# Side-chain replacements in a minibinder against a flavin reductase like domain-containing protein

The starting design is a largely helical, 91-residue minibinder that lays its N-terminal strand alongside a strand of its target, a flavin reductase like domain-containing protein. All structures and binding effects described here are computed, not measured.

Target sequence: MQEHGLLLSSAGADGRPNVMAVGWGCPGVIWGRPVFVVLVRPSRFTFGNIEATGEFVVNVPGDDMHETCMYCGTKSGRDVDKFAERGLEAVAAETVGAPLIGQCVRHYECRVVHRNDVVDAAIDAEIRSQAYAKGDFHRLYYGQVLRTAARE

Starting design: GYRVIDQEKLKKYAKGIKNPALAQLYTLVILMPINAKELLKLLKKYSKEDTPFSKKAKEFLELVEKKGAKTLSEIEEAYFEFQEEYEKKNQ

This is the structural model for those sequences.
């Protein structure tokens, strides 16, 4: 992946939408299925949403969305604020409860088929010191891609 | 308008892959979260290398160029055509 500017959207059990920037993620074919793996820290609001629903959307921002991606990646706070503050359009997904971000150019509707945690005892020491000095080890969510949409 | 690839199509083509180079190509074209400009750039870059994936990338890029595919949706449709042709040759 050349860019780190992906947006991960989710919704809680109550349907309330959320967005965060995702710096680490990996698509591939696993178990004969199209899978998109995303990493989410337990401290992020998104974590609770995915734990409750098992669903998320990966959104590829357009070239004109750099400032929005920086905002979503550097500003912590309320999920509703990010949608309202940046005028992000929550568009109903077809196969999951998490929304698409209408301004984005490509979308992956995902359902979790497996999850596991970064293991403290197994991680390379340099990576641990750089990413996990304060703990908060990422959970890996293996999302089967149920539907893609791309803006023409 | 949006070009959509539904669950049945995504699963059908993913399930049929038994060639690692084709799996890498499916991942690059269908799953990588990049735009058409970047996708074409990567296809051109990889097609110049000397690996099993590079051979598949080169063959696919030739199809993309033959069809004049430039948008992401056009390139994705070319990929499904490409994989269909591969499967016919292996029957």
């Amino acid at each position: 992946m050349q860019e780190h500017g992906l947006l991960l959207s989710s919704a809680g059990a109550d349907g309330r939408p959320n967005v965060m920037a995702v710096g680490w993620g990996c698509p591939g074919v696993i178990w004969g299925r199209p899978v998109f793996v995303v990493l989410v820290r337990p401290s992020r609001f998104t974590f609770g949403n995915i734990e409750a629903t098992g669903e998320f959307v990966v959104n590829v921002p357009g070239d004109d969305m750099h400032e929005t991606c920086m905002y979503c990646g550097t500003k912590s706070g309320r999920d509703v604020d990010k949608f309202a503050e940046r005028g992000l359009e929550a568009v109903a997904a077809e196969t999951v409860g998490a929304p698409l971000i209408g301004q984005c150019v490509r979308h992956y509707e995902c359902r979790v088929v497996h999850r596991n945690d970064v293991v403290d005892a197994a991680i390379d020491a340099e990576i641990r010191s750089q990413a996990y000095a304060k703990g908060d080890f990422h959970r890996l969510y293996y999302g089967q891609v149920l539907r893609t949409a791309a803006r023409e | 308008g949006y070009r959509v690839i539904d669950q049945e199509k995504l699963k059908k083509y993913a399930k049929g892959i038994k060639n690692p180079a084709l799996a890498q190509l499916y991942t690059l074209v269908i799953l990588m979260p990049i735009n058409a400009k970047e996708l074409l750039k990567l296809l051109k870059k990889y097609s110049k290398e000397d690996t099993p994936f590079s051979k598949k990338a080169k063959e696919f890029l030739e199809l993309v160029e033959k069809k004049g595919a430039k948008t992401l949706s056009e390139i994705e449709e070319a990929y499904f055509e490409f994989q269909e042709e591969y499967e016919k040759k292996n029957q």

Binder Arg3 and Ile5 pair through backbone hydrogen bonds with target Ala150 and Thr148. The first helix sets Leu10 against target Val145 and Ala14 against target Arg33 and Pro34. The second helix and the following loop cover target Pro27 to Val29 and form backbone hydrogen bonds with target Arg106 and Tyr108. The fifth helix also reaches target Arg106.

## 1. Leu31Asp

With Leu31Asp, the binder's predicted hold on the target loosens sharply. Leu31, at the end of the second helix, rests against target Pro27, Gly28 and Pro34, and its backbone bonds to target Tyr108. The aspartate variant cannot be placed reliably, probably because a charge is costly to bury on this nonpolar surface. The starting design remains the baseline.

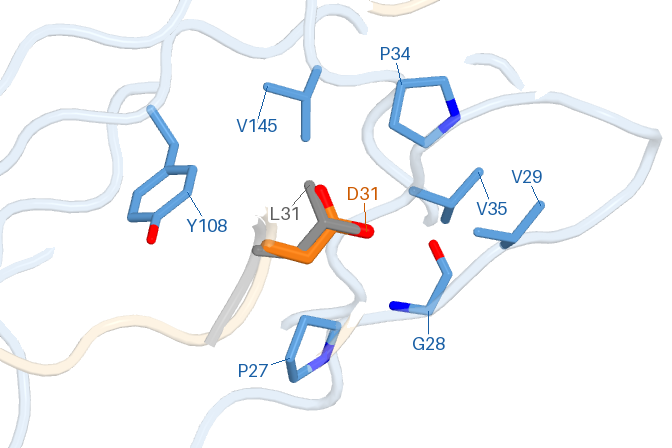
Leu31Asp, with the old side chain in gray, the new one in orange, and target residues including Pro27, Pro34 and Tyr108 in blue. In every panel, a dashed line is a polar contact in that particular model; the text goes by what most predictions agree on, which may be fewer bonds.

## 2. Lys41Arg

Swapping in Lys41Arg is expected to leave binding about the same. Neither side chain at this third-helix position keeps a consistent contact with the target, and the charge is conserved. Elsewhere, Arg3 loses target Glu152 and Thr27 loses target Gly28, at no evident cost. The replacement is not kept.

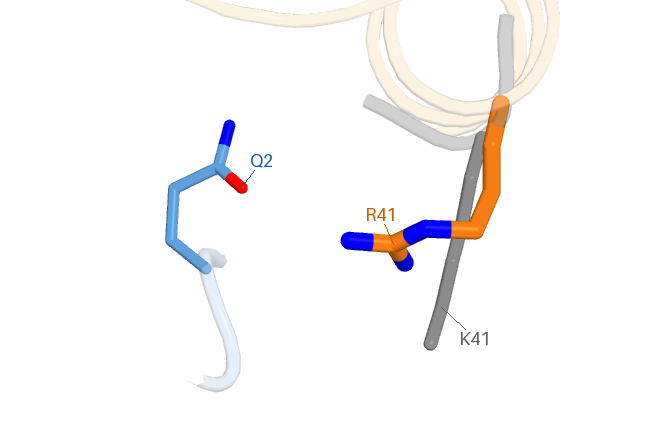
Lys41Arg, shown with target Gln2.

## 3. Ala14Ile

With Ala14Ile, the modelled binder holds the target less firmly, and the baseline stands. Isoleucine keeps alanine's contacts with target Arg33 and Pro34 and adds target Val29 and Gly32. However, Leu10 loses target Arg147 and Tyr26 loses target Pro34, suggesting that the added bulk displaces neighboring packing.

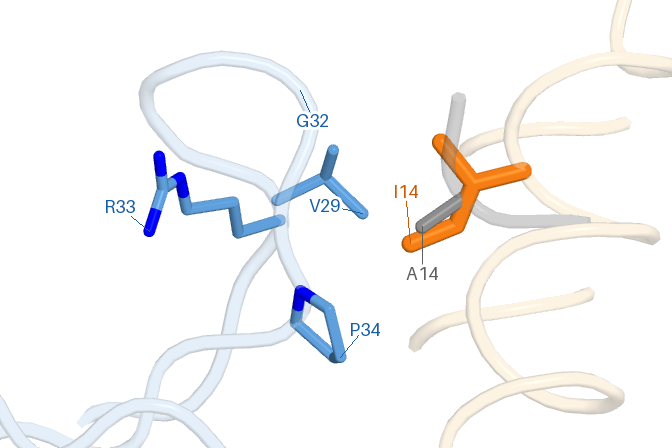
Ala14Ile beside target Val29, Gly32, Arg33 and Pro34.

## 4. Arg3Tyr and Gln7Glu

Together, Arg3Tyr and Gln7Glu are predicted to strengthen binding. In the strand, Tyr3 keeps the backbone bond to target Ala150 but gives up packing against target Glu152. In the first helix, Glu7 meets target Leu146 just as glutamine does, while Tyr2 loses its bond to target Gly102. These contacts do not explain the gain, and neither replacement can be credited alone. Both enter the baseline.

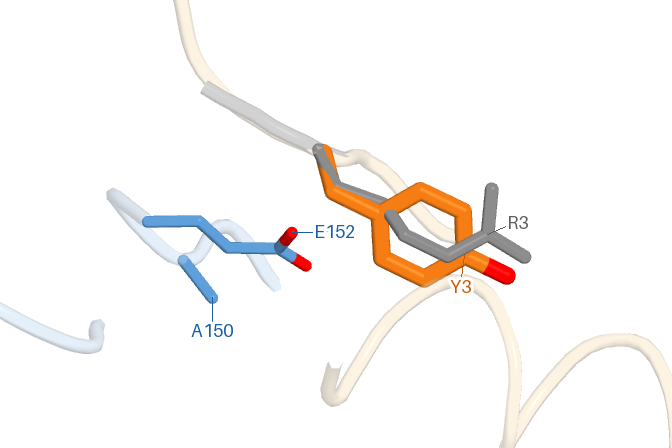
Arg3Tyr beside target Ala150 and Glu152.

## 5. Ala14Val and Pro33Trp

Consider Ala14Val with Pro33Trp. Relative to the baseline, computed affinity is greatly lowered. Val14 extends beyond target Arg33 to its neighbors. In the loop after the second helix, Trp33 retains target Leu6 and Tyr108 and adds target Pro27, Phe36 and Val60. Meanwhile, Ile30 and Leu72 both lose target Arg106. Crowding at either site could be responsible, and neither replacement is kept.

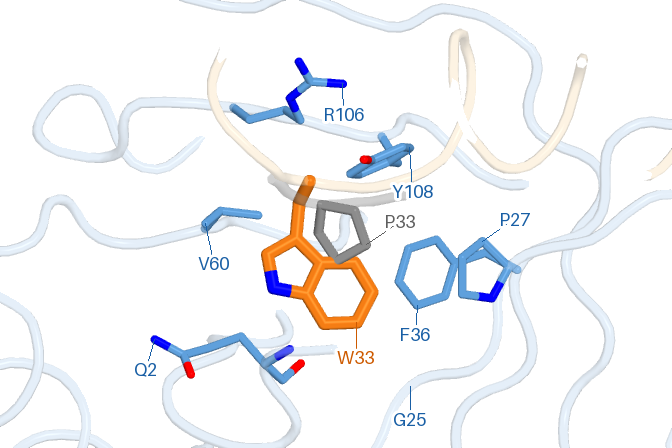
Pro33Trp among target Pro27, Phe36, Val60, Arg106 and Tyr108.

## 6. Ile30Phe and Leu31Phe

Ile30Phe with Leu31Phe leaves a far weaker predicted binder, so the pair is dropped. Phe30 adds a backbone bond to target Tyr108, and Phe31 trades packing against target Gly28 and Pro34 for target Phe36, Tyr108 and Val145. The adjacent binder Met32 loses its backbone bonds to target Arg106 and Tyr108, suggesting that the rings distort the end of the helix.

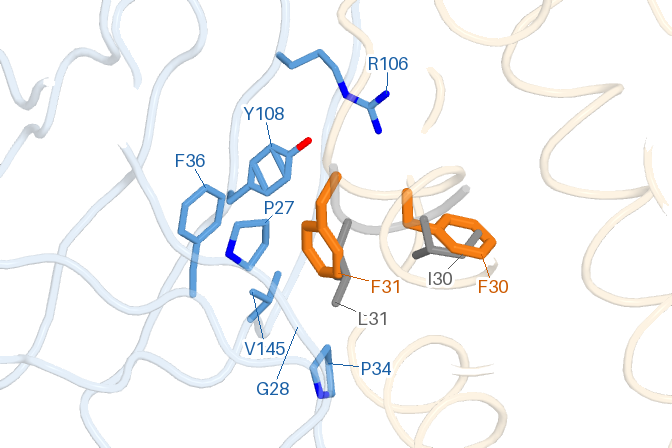
Ile30Phe and Leu31Phe with target Pro27, Phe36, Arg106, Tyr108 and Val145.

## 7. Ile17Met

With Ile17Met, the binder's computed hold loosens. In the baseline, this loop isoleucine lies against target Val29. Methionine makes no lasting contact, although Ala14 now reaches that valine. A flexible, unbranched chain may settle here less readily than a branched one. Ile17 stays.

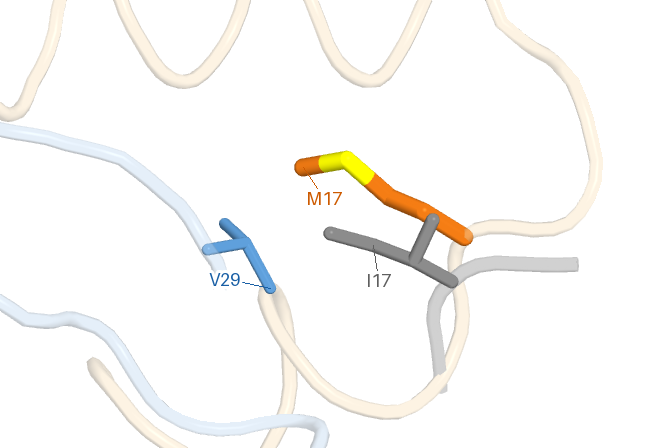
Ile17Met, shown with target Val29.

## 8. Leu31Asn

Swapping in Leu31Asn is expected to give a much weaker binder. Leucine's fit against target Pro27, Gly28 and Pro34 gives way to a complex with no well-defined arrangement. Asparagine is neutral, so charge alone is unlikely to explain the aspartate result; both replacements remove nonpolar packing. Leu31 stays.

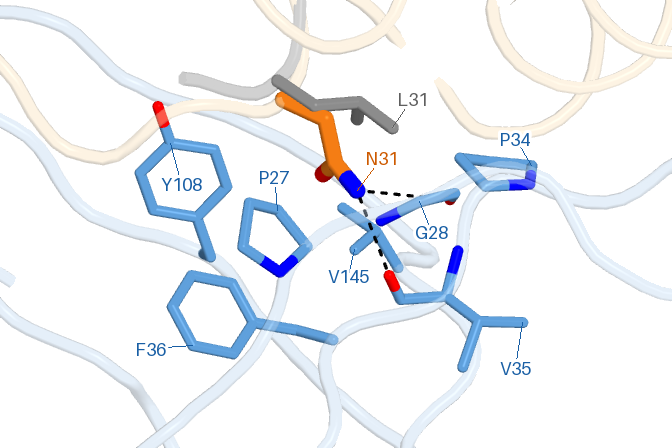
Leu31Asn with target Pro27, Gly28, Pro34 and Tyr108.

## 9. Lys11Arg

With Lys11Arg, the modelled binder holds the target more firmly. Lysine, in the first helix, only grazes target Gly32 and Gln144, whereas arginine lies against target Arg33. Both arginines are positive, but their flat guanidinium groups can stack, and such packing may outweigh the repulsion. Arg11 joins the baseline.

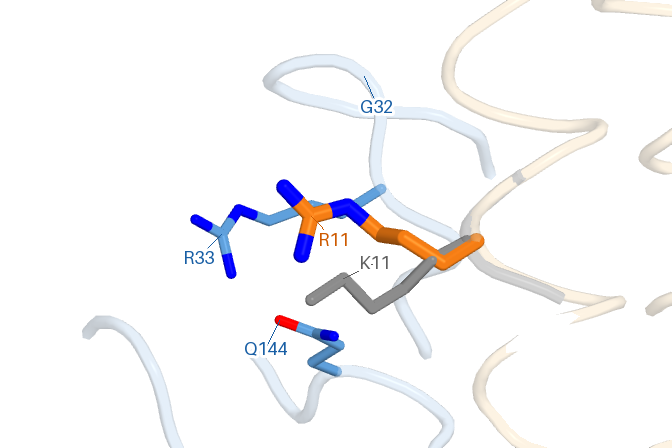
Lys11Arg beside target Gly32, Arg33 and Gln144.

## 10. Leu10Ile

Leu10Ile is predicted to weaken binding. Leucine spans target Val145, Arg147 and Thr148, while isoleucine keeps only the valine and picks up target Pro34. The side chains are equal in size, so branching nearer the backbone probably shortens the reach along the target strand. Leu10 is retained.

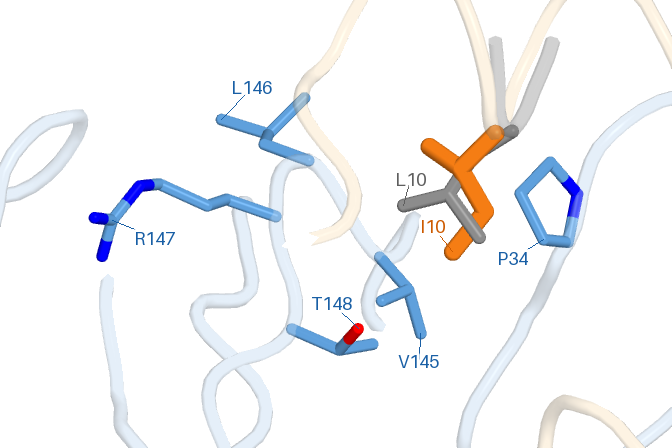
Leu10Ile with target Pro34, Val145, Arg147 and Thr148.

## 11. Val4Asp and Pro33Val

Consider Val4Asp with Pro33Val. Predicted affinity falls far below that of the baseline. Asp4 adds a salt bridge to valine's packing against target Arg147, but lies near the negative target Glu94. Val33 keeps proline's contacts and adds target Val60, while Ile34 loses its backbone bond to target Arg106. Charge repulsion, a less rigid loop or both may be responsible. Neither replacement is kept.

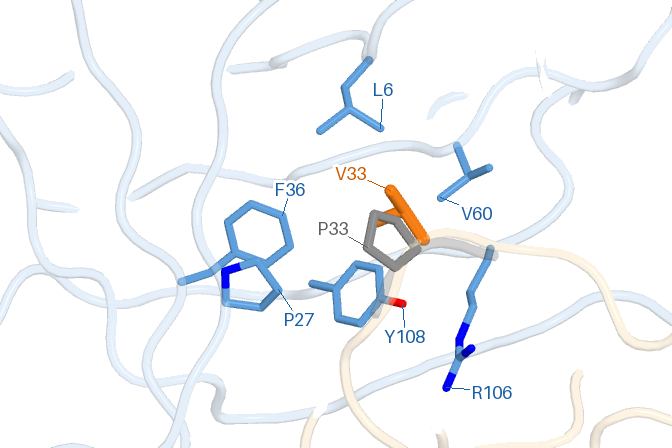
Pro33Val among target Leu6, Phe36, Val60 and Tyr108.

## 12. Ile5Arg and Ala14Glu

Ile5Arg with Ala14Glu leaves the design a much weaker binder in the calculations. In the baseline, Ile5 pairs with target Thr148 and Ala14 sits against target Arg33 and Pro34. The variant has no dependable bound structure, so contacts cannot assign the loss. Both replacements put charge in place of a nonpolar side chain, and both are discarded.

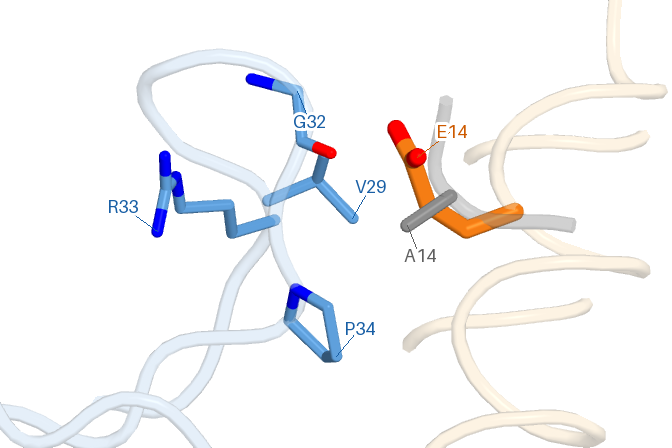
Ala14Glu with target Val29, Gly32, Arg33 and Pro34.

## 13. Ile30Phe

With Ile30Phe alone, the predicted hold loosens greatly. The backbone bond to target Arg106 persists and the N-terminus gains contacts, but Leu10, Ala14 and Lys15 lose target Thr148, Arg33 and Gly32, respectively. The ring may act indirectly, by shifting the first helix. The baseline is unchanged.

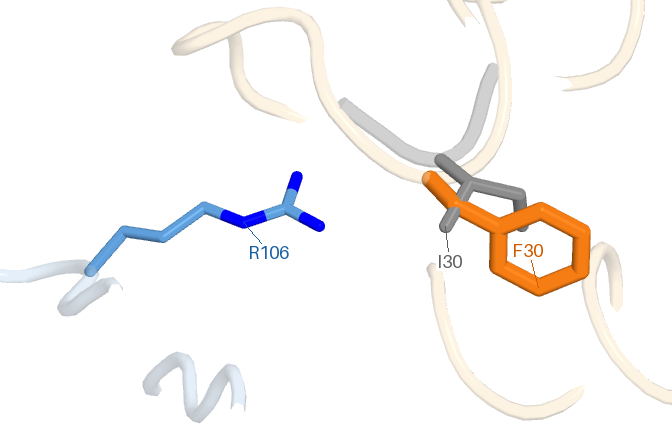
Ile30Phe beside target Arg106.

## 14. Leu31Phe

Swapping in Leu31Phe alone is expected to weaken binding severely. The ring loses target Gly28 and gains packing against target Tyr108 and Val145, while binder Pro33 loses target Tyr108 and Ile34 loses its bond to target Arg106. Nonpolar character appears insufficient without the matching shape. Each half of variant 6 is thus unfavorable by itself, and Leu31 stays.

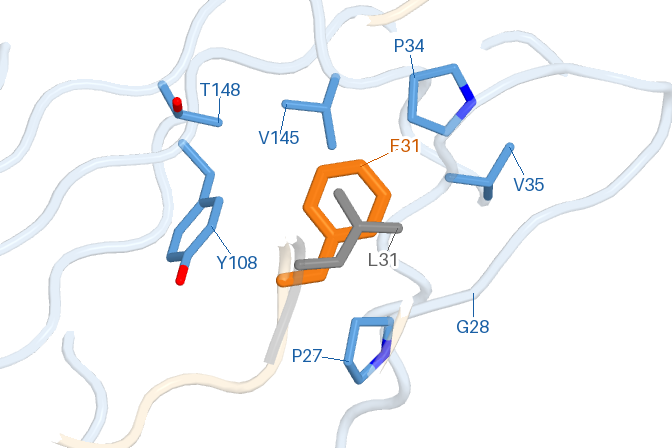
Leu31Phe among target Pro27, Pro34, Tyr108 and Val145.

## 15. Glu76Asn

With Glu76Asn, the modelled binder grips the target more firmly. Glutamate, in the fifth helix, forms a salt bridge with target Arg106, whereas asparagine has no persistent partner on the target. Elsewhere, Ile17 regains target Val29. The contacts do not clearly explain the gain, though an exposed salt bridge may contribute little once desolvation is paid for. Asn76 enters the baseline.

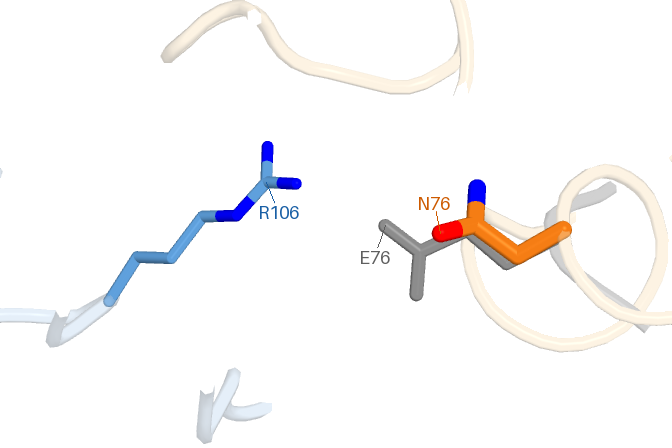
Glu76Asn, shown with target Arg106.

## 16. Leu31His

Consider Leu31His. Relative to the baseline, computed affinity drops steeply. Histidine keeps leucine's contacts, adds packing against target Val35, Tyr108 and Val145, and bonds to the backbone of target Gly28, while Tyr26 loses target Pro34. The additions apparently cannot offset placing a polar ring in a site suited to an aliphatic chain. Histidine is not kept.

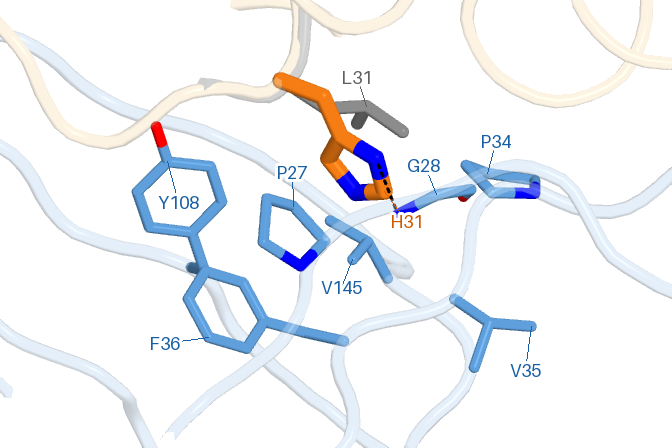
Leu31His among target Gly28, Pro34, Val35, Tyr108 and Val145.

## 17. Thr27Arg

Thr27Arg leaves a weaker predicted binder. Like threonine at this second-helix position, arginine contacts target Pro27 and Gly28, and it adds a hydrogen bond to that proline's backbone. However, Ile17 loses target Val29, and confining a long, charged chain may cost more than the bond returns. Thr27 is retained.

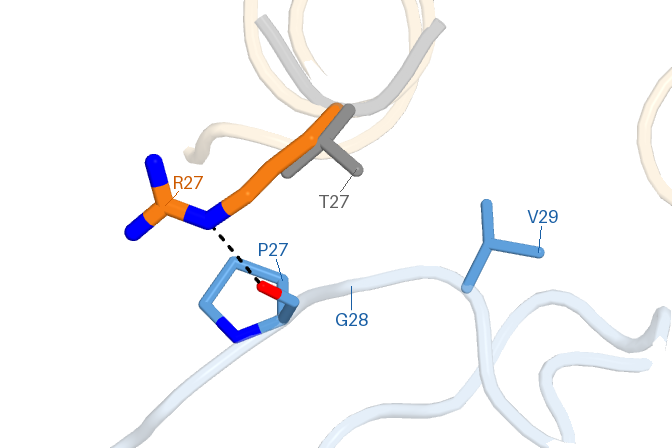
Thr27Arg beside target Pro27, Gly28 and Val29.

## 18. Arg11Lys

With Arg11Lys, the binder's predicted hold loosens. Arginine in this baseline lies against target Arg33 and bonds to the backbone of target Gly32, whereas lysine merely brushes target Gln144. New contacts between Glu38 and target Met1 do not compensate. The reversal agrees with variant 9 and suggests that the guanidinium group matters beyond its charge. Arg11 stays.

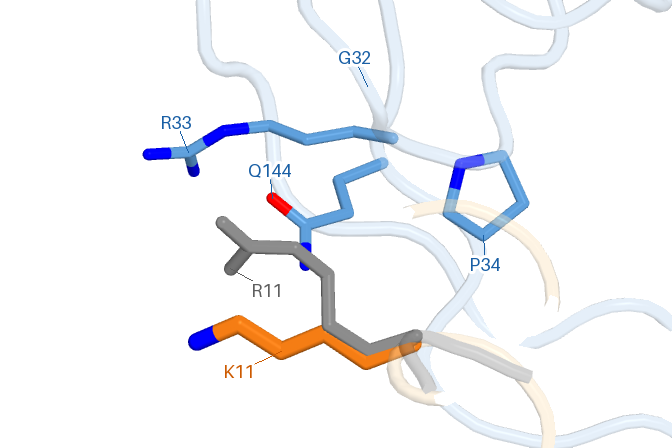
Arg11Lys with target Gly32, Arg33, Pro34 and Gln144.

## The final design

The best design is variant 15, which carries Arg3Tyr, Gln7Glu, Lys11Arg and Glu76Asn. It is predicted to bind far better than the starting design, and its interface is modelled with confidence.

Final sequence: GYYVIDEEKLRKYAKGIKNPALAQLYTLVILMPINAKELLKLLKKYSKEDTPFSKKAKEFLELVEKKGAKTLSEINEAYFEFQEEYEKKNQ

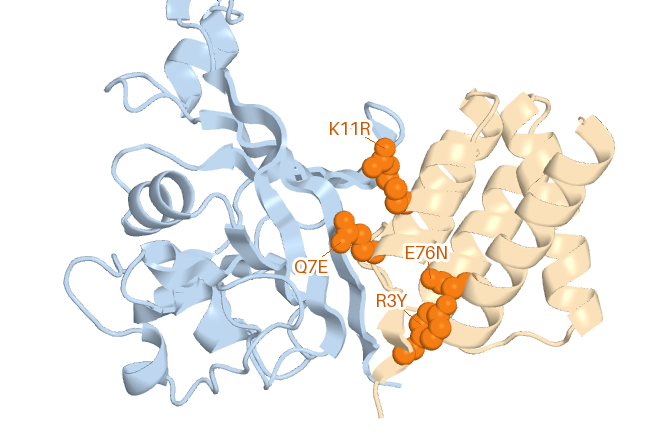
The final complex, with the target in pale blue, the binder in pale orange and the side chains that differ from the start as orange spheres.

## What this target asks of a binder

The predictions favor an interface built on backbone hydrogen bonds and closely fitted nonpolar side chains. Binder positions 3, 5 and 7 pair with target Ala150, Thr148 and Leu146, with Tyr3 and Glu7 favored as a pair. The binder backbone around positions 30 to 34 engages target Arg106 and Tyr108.

Position 31 calls for leucine against target Pro27, Gly28 and Pro34, since the charged, polar and aromatic alternatives tried all fare far worse. The predictions also prefer leucine at 10, a small alanine at 14, branched isoleucines at 17 and 30, and a compact threonine at 27. Keeping binder Val4, Ile5 and Pro33 is prudent, although they are tested only in combinations. Among polar positions, arginine is favored over lysine at 11, even beside target Arg33, and neutral asparagine over a salt-bridging glutamate at 76.

The predictions argue against adding bulk or buried polarity at the closely packed positions, where contacts gained by a larger side chain often come with contacts lost by its neighbors.